Editing a minibinder against an IS200-like transposase domain

The target is a transposase IS200-like domain-containing protein from Lentisphaerota: MPDWPHSPVHRLSERGAYMVTSGTYHRELLLNSHRKLTFFQDCLFDISKEFGWNLQAWAVMGNHFHFIASSPENPGNLRTFISKLHTLTSKKFNEMDNSQGRRVWYQYYDSHITYPQSYFARLKYVHNNPAHHGIVPVSEEYDWCSAAWFKRTSDKSFAGTVESFKTDNLNVYDDF

The starting design is a 79-residue minibinder: QQQLSLEMAKNMLKAMIRFVEDALKKMKKEEHSHSHHGHGHGHSHDFYFFSNDPEKNKKMLKWLLKMLKEQLEKVEKQQ

Computed backbone of the complex, before any changes:
């Protein structure tokens, strides 16, 4: 399992949009049931709200997740947000698998999104992640991704505009 | 089949709108600075990544802003 670089040092005083990626230890497919994926997604919704992070896109896969969220006024609580998310879901998954003490999550990576082209390219990237990994033929068929919701709430012109953004130059870790 | 709240949809659209508005504000600030013939500022291109043409980028951002506001109105009417 390749080590990610250490978490980037972010300018914690900058309110804004961030993209977060995290994977399981050794890329193990530990989120391997609908119950685990749903539990993770519910925790993501609840904990992001608790820490004041406004979710805008997400994809929860068997061994990793991506999300985009806008920060509270003080984005410095991101580490605590992710730590709580990792801790609560690790405890639950290990209980479900009778694997007490197992390391579930490895690390997380976050990126401050500073301009709209990157924001919408990353939105497209997150929504295409289930199809990119071959889980489903189209991401809208995957229940643990915001792609279906985005398609239902966006007209074709807007959705087509988001699809036109290039994702080739994004610095996103996705070796899963 | 997952349930997303209308509140979540509104918050997402509002955040997207703010992001685009901030980009347009920075472009307007850049134009104002340039028209006052100030010394160069090295960050003007950070907001023009649709193309190398600033006017095309501005038109795209204005169009995107209009689309986002229309989507927000649609979601708000569902309450």
């Amino acid at each position: 399992m390749p080590d990610w670089p250490h978490s980037p040092v972010h300018r914690l005083s900058e309110r804004g949009a961030y993209m977060v990626t995290s994977g399981t230890y050794h890329r193990e497919l530990l989120l391997n049931s609908h119950r685990k994926l749903t539990f993770f997604q519910d925790c993501l919704f609840d904990i992001s709200k608790e820490f004041g992070w406004n979710l805008q896109a997400w994809a929860v896969m068997g061994n990793h997740f991506h999300f985009i969220a806008s920060s509270p006024e003080n984005p410095g609580n991101l580490r605590t947000f992710i730590s709580k998310l990792h801790t609560l879901t690790s405890k639950k998954f290990n209980e479900m698998d009778n694997s007490q003490g197992r390391r579930v999550w490895y690390q997380y990576y976050d990126s401050h999104i500073t301009y709209p082209q990157s924001y919408f390219a990353r939105l497209k990237y997150v929504h295409n992640n289930p199809a990119h990994h071959g889980i489903v033929p189209v991401s809208e068929e995957y229940d643990w991704c915001s792609a279906a919701w985005f398609k239902r709430t966006s007209d074709k012109s807007f959705a087509g505009t988001v699809e036109s953004f290039k994702t080739d130059n994004l610095n996103v870790y996705d070796d899963f | 089949q997952q349930q997303l709240s209308l509140e979540m949809a509104k918050n997402m659209l509002k955040a997207m709108i703010r992001f685009v508005e901030d980009a347009l504000k920075k472009m307007k600030k850049e134009e104002h600075s340039h028209s006052h013939h100030g010394h160069g500022h090295g960050h003007s291109h950070d907001f023009y990544f649709f193309s190398n043409d600033p006017e095309k980028n501005k038109k795209m951002l204005k169009w995107l802003l209009k689309m986002l506001k229309e989507q927000l109105e649609k979601v708000e009417k569902q309450q």

The site is largely helical and rich in aromatic side chains, including the target's Tyr119, Phe120, Trp149, Phe150 and Phe158, with strand and loop residues alongside. The binder meets it with two helices and the long loop between them. Nothing here is measured: every structure and outcome is a computed prediction. Each trial edits the working design, meaning the best one so far, and is compared with it.

1. Problem: Is Ser5Asp/Phe49Arg predicted to weaken the interaction between binder and target? Solution: No, the modelled interaction tightens, and both edits enter the working design. In the binder's first helix, Ser5 has no lasting partner, whereas Asp5 forms a salt bridge with the target's Arg152 and rests against Trp149, with a backbone hydrogen bond to it. In the loop, Arg49 gives up the contact Phe49 makes with target Gln117. Among other shifts, binder Leu13 and Met16 now reach target Phe158. The new charge pair is a plausible source of the gain, but neither edit is tested alone.

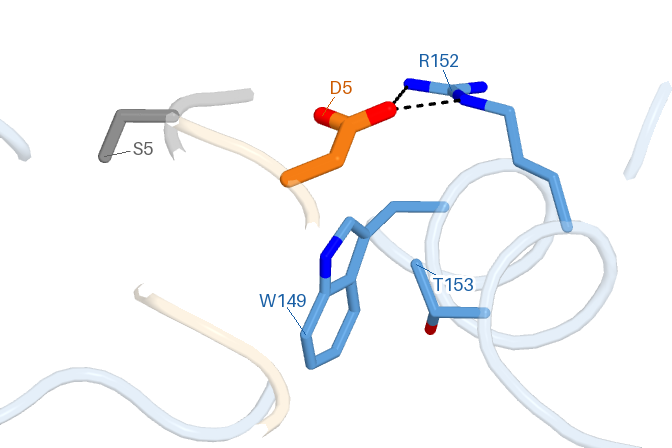
Ser5Asp, with the old side chain in gray, the new one in orange, and target residues Trp149, Arg152 and Thr153 in blue. Each close-up shows one of several predicted models, with close polar atoms joined by dashes; the text goes by what most predictions agree on, which may be fewer bonds.

2. Problem: Would Ala9Arg/Asp46Glu be a step backward for this binder? Solution: Yes, predicted binding worsens, so the pair is dropped. Ala9, in the first helix, sits against the target's Thr153. Arg9 reaches on to Ser154 and Phe158, hydrogen bonding to Ser154 and the Thr153 backbone. Meanwhile, binder Gln71 loses its own hold on Thr153 and Phe158, though it gains a hydrogen bond to target Asp155. The arginine may simply be displacing a useful neighbor. Loop position 46 has no stable contact with either side chain, but its share is untested.

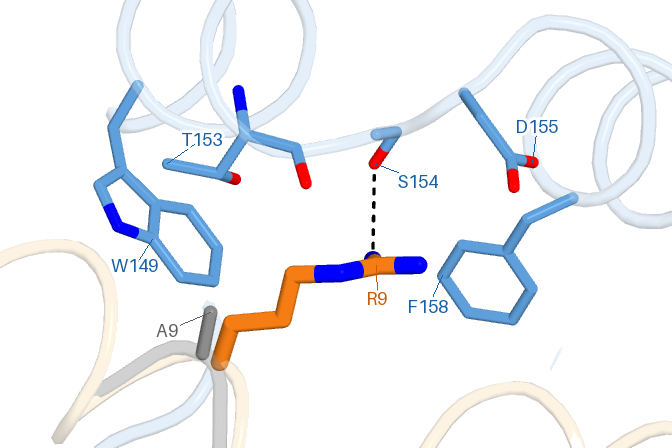
Ala9Arg beside target residues Thr153, Ser154, Asp155 and Phe158.

3. Problem: Is Ala9Glu/Leu61Met a neutral change as far as predicted binding goes? Solution: No, it is computed to be highly detrimental and is discarded. In the working design, Ala9 touches target Thr153, and Leu61, in the second helix, touches target Pro116. The variant cannot be placed reliably on the target, so there are no new contacts to read. Crowding a carboxylate into an alanine's space could be costly, though the methionine may also contribute.

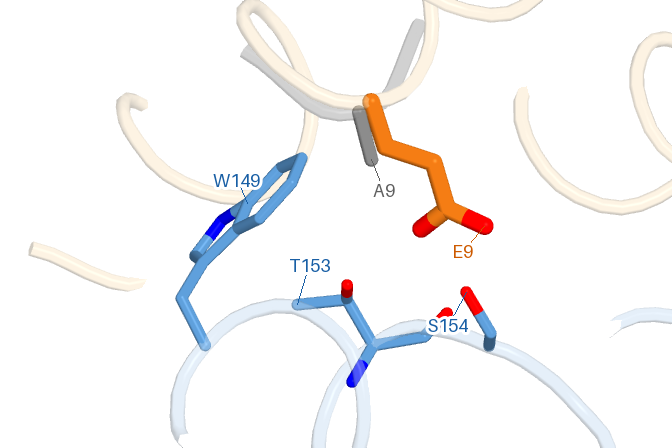
Ala9Glu with target residues Trp149, Thr153 and Ser154.

4. Problem: Does Asp5Phe improve predicted binding, or is it a liability? Solution: It is a severe liability in the model, and Asp5 stays. The edit removes the acid that pairs with target Arg152 and lies against Trp149, and no dependable complex emerges. A ring might seem a natural partner for tryptophan, but the position appears to suit a small polar side chain. Since the starting serine also lacks a charge, bulk may be part of the trouble.

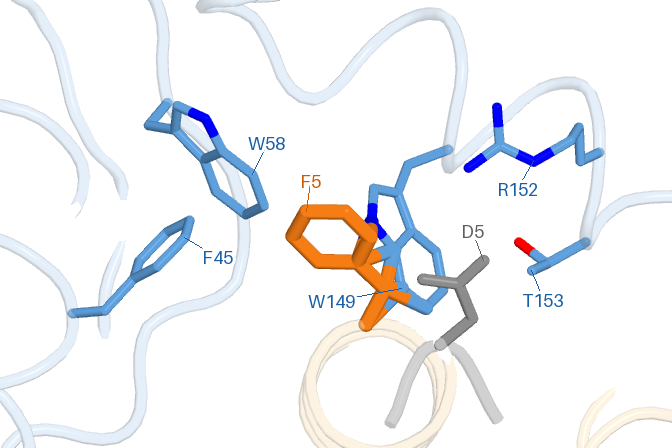
Asp5Phe with target residues Phe45, Trp58, Trp149 and Arg152.

5. Problem: The Ala9Phe/Met67Ser variant and the working design are predicted to bind about equally. True or false? Solution: False; the variant is expected to bind worse and is set aside. Phe9 spreads beyond target Thr153 to Trp149, Phe150, Ser154 and Phe158, but binder Gln71 again loses its hydrogen bond to the Thr153 backbone. In the second helix, Met67 lies against target Phe158 and Thr161, which the shorter Ser67 only grazes. Either edit could be responsible, and broader contact at one position evidently does not guarantee a better design.

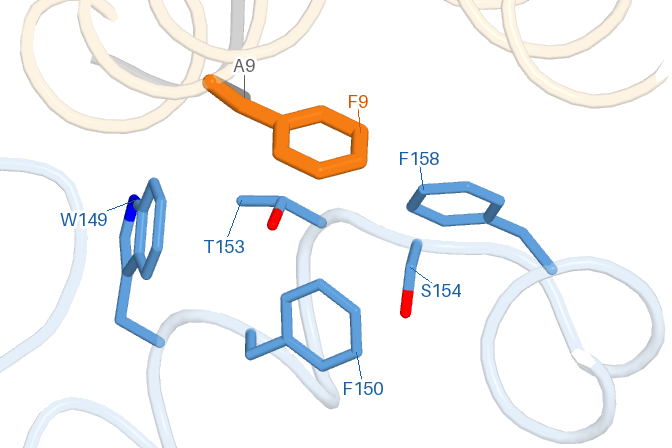
Ala9Phe among target residues Trp149, Phe150, Thr153, Ser154 and Phe158.

6. Problem: How does Ser44Thr fare against the target compared with the working design? Solution: It fares about equally in the prediction and is not adopted. Neither serine nor threonine at this loop position holds on to the target, so the extra methyl group presumably has nothing to act on.

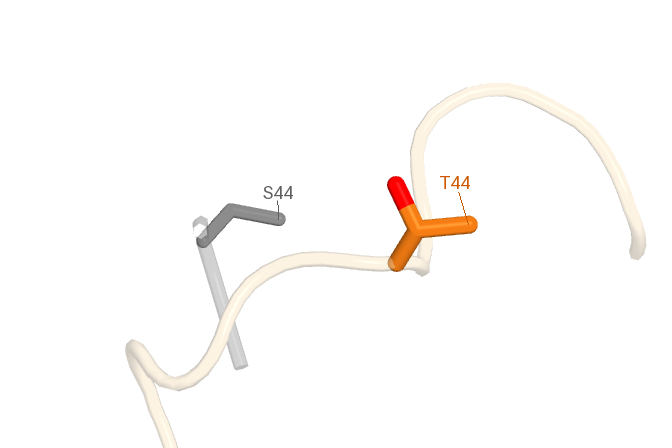
Ser44Thr, with the old binder laid onto the new pose and no target residue near enough to draw.

7. Problem: Does Phe47Tyr/Leu64Glu weaken the modelled interaction? Solution: Yes, the predicted interaction weakens, and neither edit is kept. In the loop, Phe47 leans on target Tyr115, while Tyr47 merely brushes Gln117. In the second helix, Glu64 still meets target Phe120, as Leu64 does, but brings a charge to a nonpolar ring. The binder shifts on the target, and its Phe50 parts from target Phe165. This trial alone cannot divide the blame.

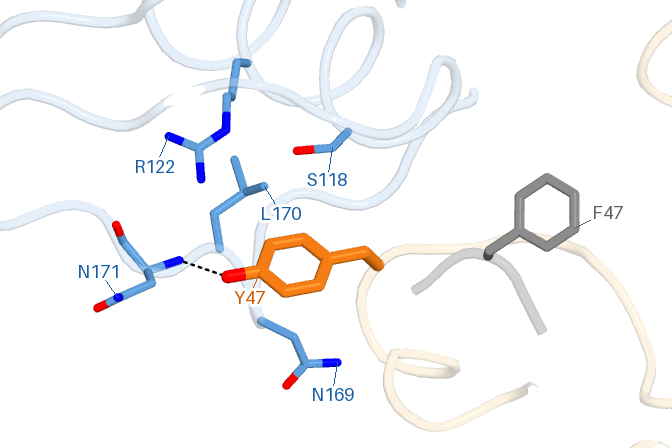
Phe47Tyr with target residues Ser118, Arg122, Asn169 and Leu170, the old binder laid onto the new pose.

8. Problem: Would Met67Asn set this binder back? Solution: Yes, predicted binding worsens sharply, and Met67 remains. Methionine lays a flexible, nonpolar chain across the target's Phe158 and Thr161, and with asparagine the model finds no convincing arrangement of the complex. A short polar side chain probably cannot cover this patch, a reading that also fits the serine in trial 5.

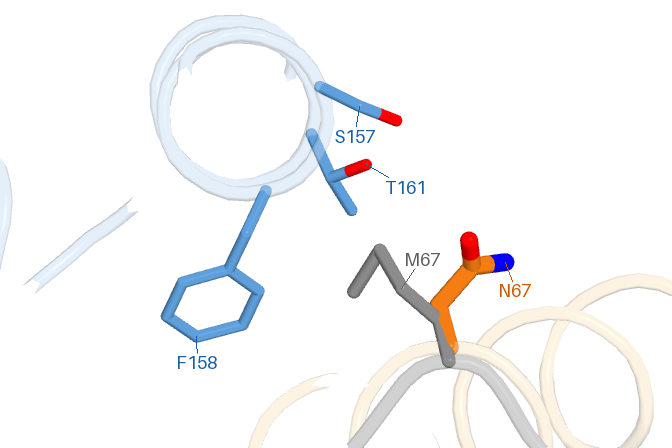
Met67Asn with target residues Ser157, Phe158 and Thr161.

9. Problem: Is Leu64Glu by itself neutral for predicted binding? Solution: No, it is detrimental in the model, so Leu64 stays. Both side chains touch target Phe120, but binder Phe50 again loses target Phe165, even as binder Phe47 picks up target Leu170. The likely cost is drawing a carboxylate out of water to face an aromatic ring. This edit could be enough to explain trial 7.

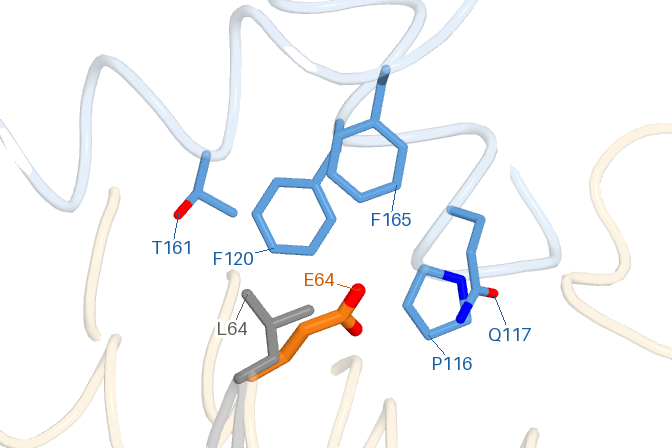
Leu64Glu with target residues Pro116, Gln117, Phe120 and Phe165.

10. Problem: Does Ala15Phe help predicted binding, or is it a liability? Solution: It greatly improves predicted binding and joins the working design. Ala15, in the first helix, scarcely reaches the target's Gln56 and Ser70. Phe15 settles against Gly16, Ala17, Ser70 and Tyr119, and binder Met67 regains a contact with target Ser157. The ring appears to fill room that alanine leaves empty, burying nonpolar surface between small target residues and a tyrosine.

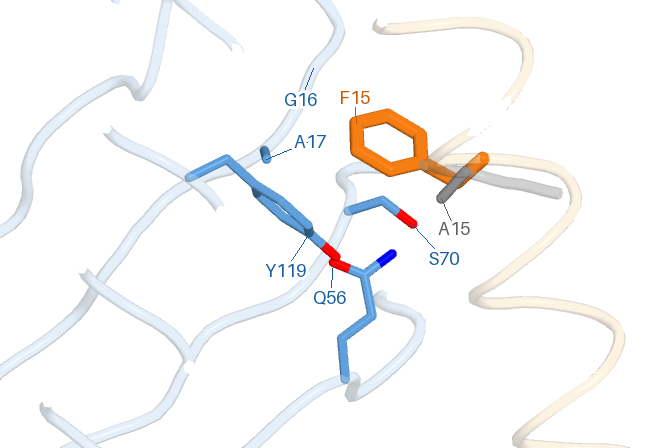
Ala15Phe with target residues Gly16, Ala17, Gln56, Ser70 and Tyr119.

11. Problem: The Phe47Tyr variant and the working design have about the same predicted binding. True or false? Solution: True, they are modelled as about equal, and Phe47 is retained. This loop residue now rests on target Asn169, whereas Tyr47 finds no regular partner. Losing that contact costs little, which suggests it is peripheral.

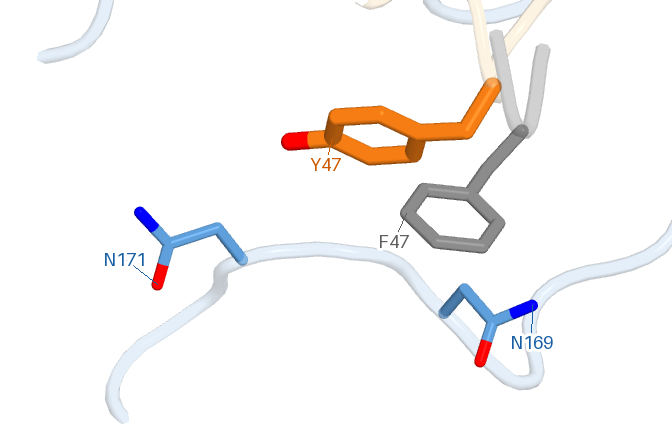
Phe47Tyr with target residues Asn169 and Asn171.

12. Problem: Briefly, how does Met16Ala fare next to the working design? Solution: It is predicted to fare about equally and is not carried forward. Met16, in the first helix, touches the target's Tyr119, Phe120 and Phe158, while Ala16 keeps only Tyr119. Giving up that much aromatic contact looks costly, and the contacts do not explain why it is tolerated.

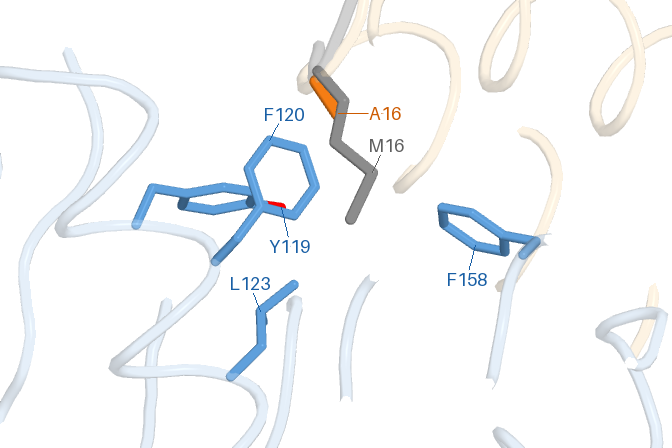
Met16Ala with target residues Tyr119, Phe120, Leu123 and Phe158.

13. Problem: Does Ser44Asp/Lys77Ala loosen the predicted interaction? Solution: No, the computed interaction is essentially unaffected, and the working design stands. Position 44 in the loop and position 77 near the end of the second helix make no persistent target contact before or after. The binder becomes more negative, but apparently in places that matter little to the target.

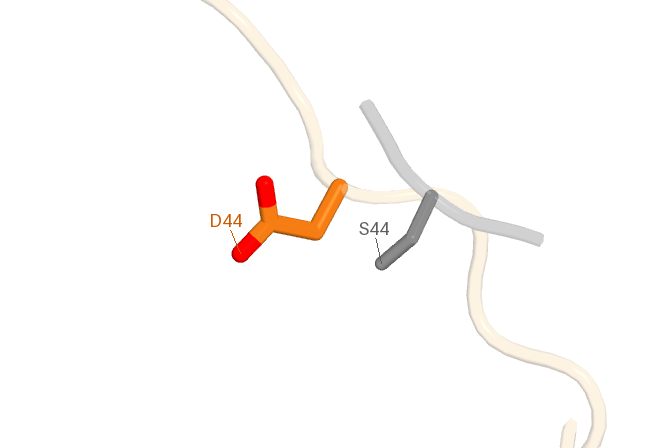
Ser44Asp, with the old binder overlaid on the new pose and no target residue close enough to show.

14. Problem: Would Leu13Ser/Phe47Met be a step backward? Solution: Yes, binding is predicted to worsen, and both edits are left behind. Leu13, in the first helix, presses on target Phe158, a contact Ser13 loses. Met47 trades the phenylalanine's contact with target Asn169 for a glancing one with Tyr115. Binder Met67 also slips off target Thr161, while binder Lys74 reaches target Asp155. Since position 47 tolerates tyrosine, the lost leucine is the likelier cause, though it is not isolated.

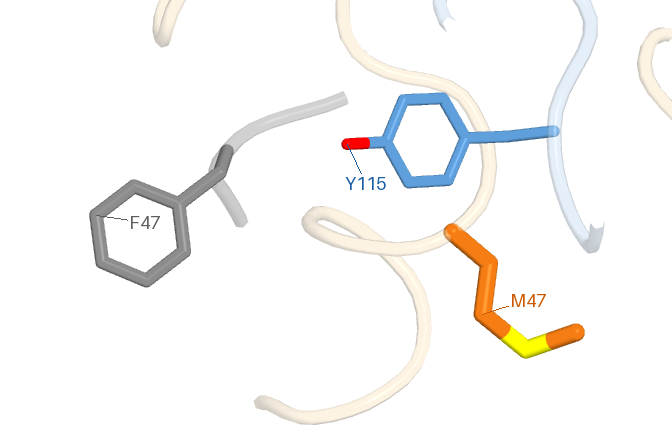
Phe47Met with target residue Tyr115.

15. Problem: Is Asp22Glu neutral as far as modelled binding goes? Solution: Yes, it is predicted to be neutral, and Asp22 stays. This first-helix aspartate has no settled target contact, and the longer glutamate only skims the target's Arg15. The charges are complementary, but no salt bridge appears.

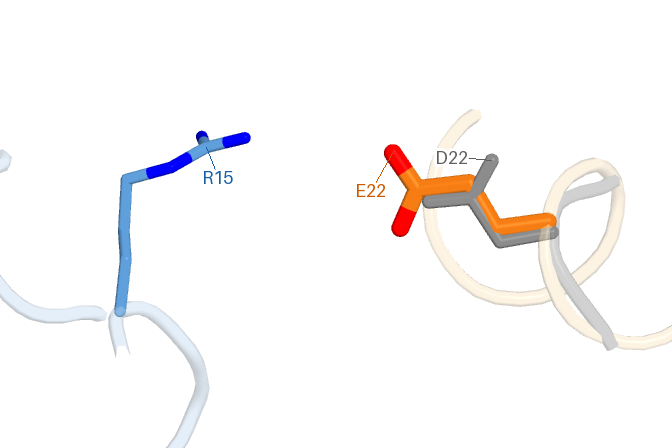
Asp22Glu with target residue Arg15.

The best design overall comes from trial 10, carries Ser5Asp/Ala15Phe/Phe49Arg, and is predicted to bind far better than the start, with a confidently modelled interface: QQQLDLEMAKNMLKFMIRFVEDALKKMKKEEHSHSHHGHGHGHSHDFYRFSNDPEKNKKMLKWLLKMLKEQLEKVEKQQ

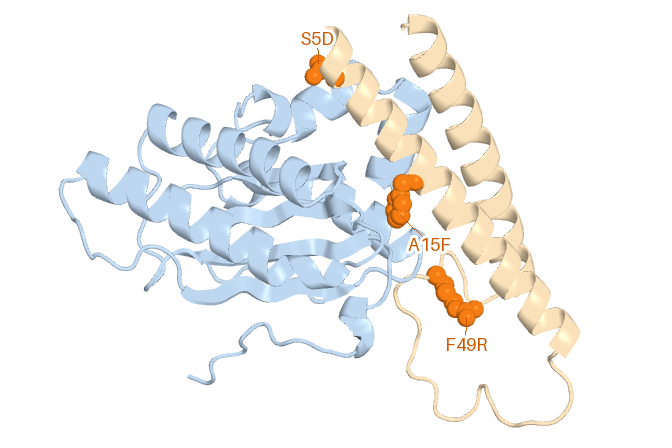
The whole final complex, with the target in pale blue, the binder in pale orange, and side chains that differ from the start as orange spheres.

So what does this target want? The predictions favor a nonpolar binder face with polar partners at its edge. On the first helix, that means an aromatic ring at position 15, beside target Ala17 and Tyr119, and a small acid at position 5, facing target Arg152. Binder Met8, Met12 and Phe19 supply further packing, though no trial tests them. On the second helix, the predictions favor hydrophobic Leu64 against target Phe120 and Met67 against target Phe158, which binder Leu13 probably helps to cover. Binder Gln71 adds hydrogen bonding, and Lys74 pairs with target Asp155.

The predictions argue against a bulky ring at position 5, an acid at 64 and a short polar side chain at 67. Alanine looks safest at position 9, although every larger replacement comes with a second edit. The substitutions tried at 16, 22, 44 and 77, and tyrosine at 47, make little predicted difference.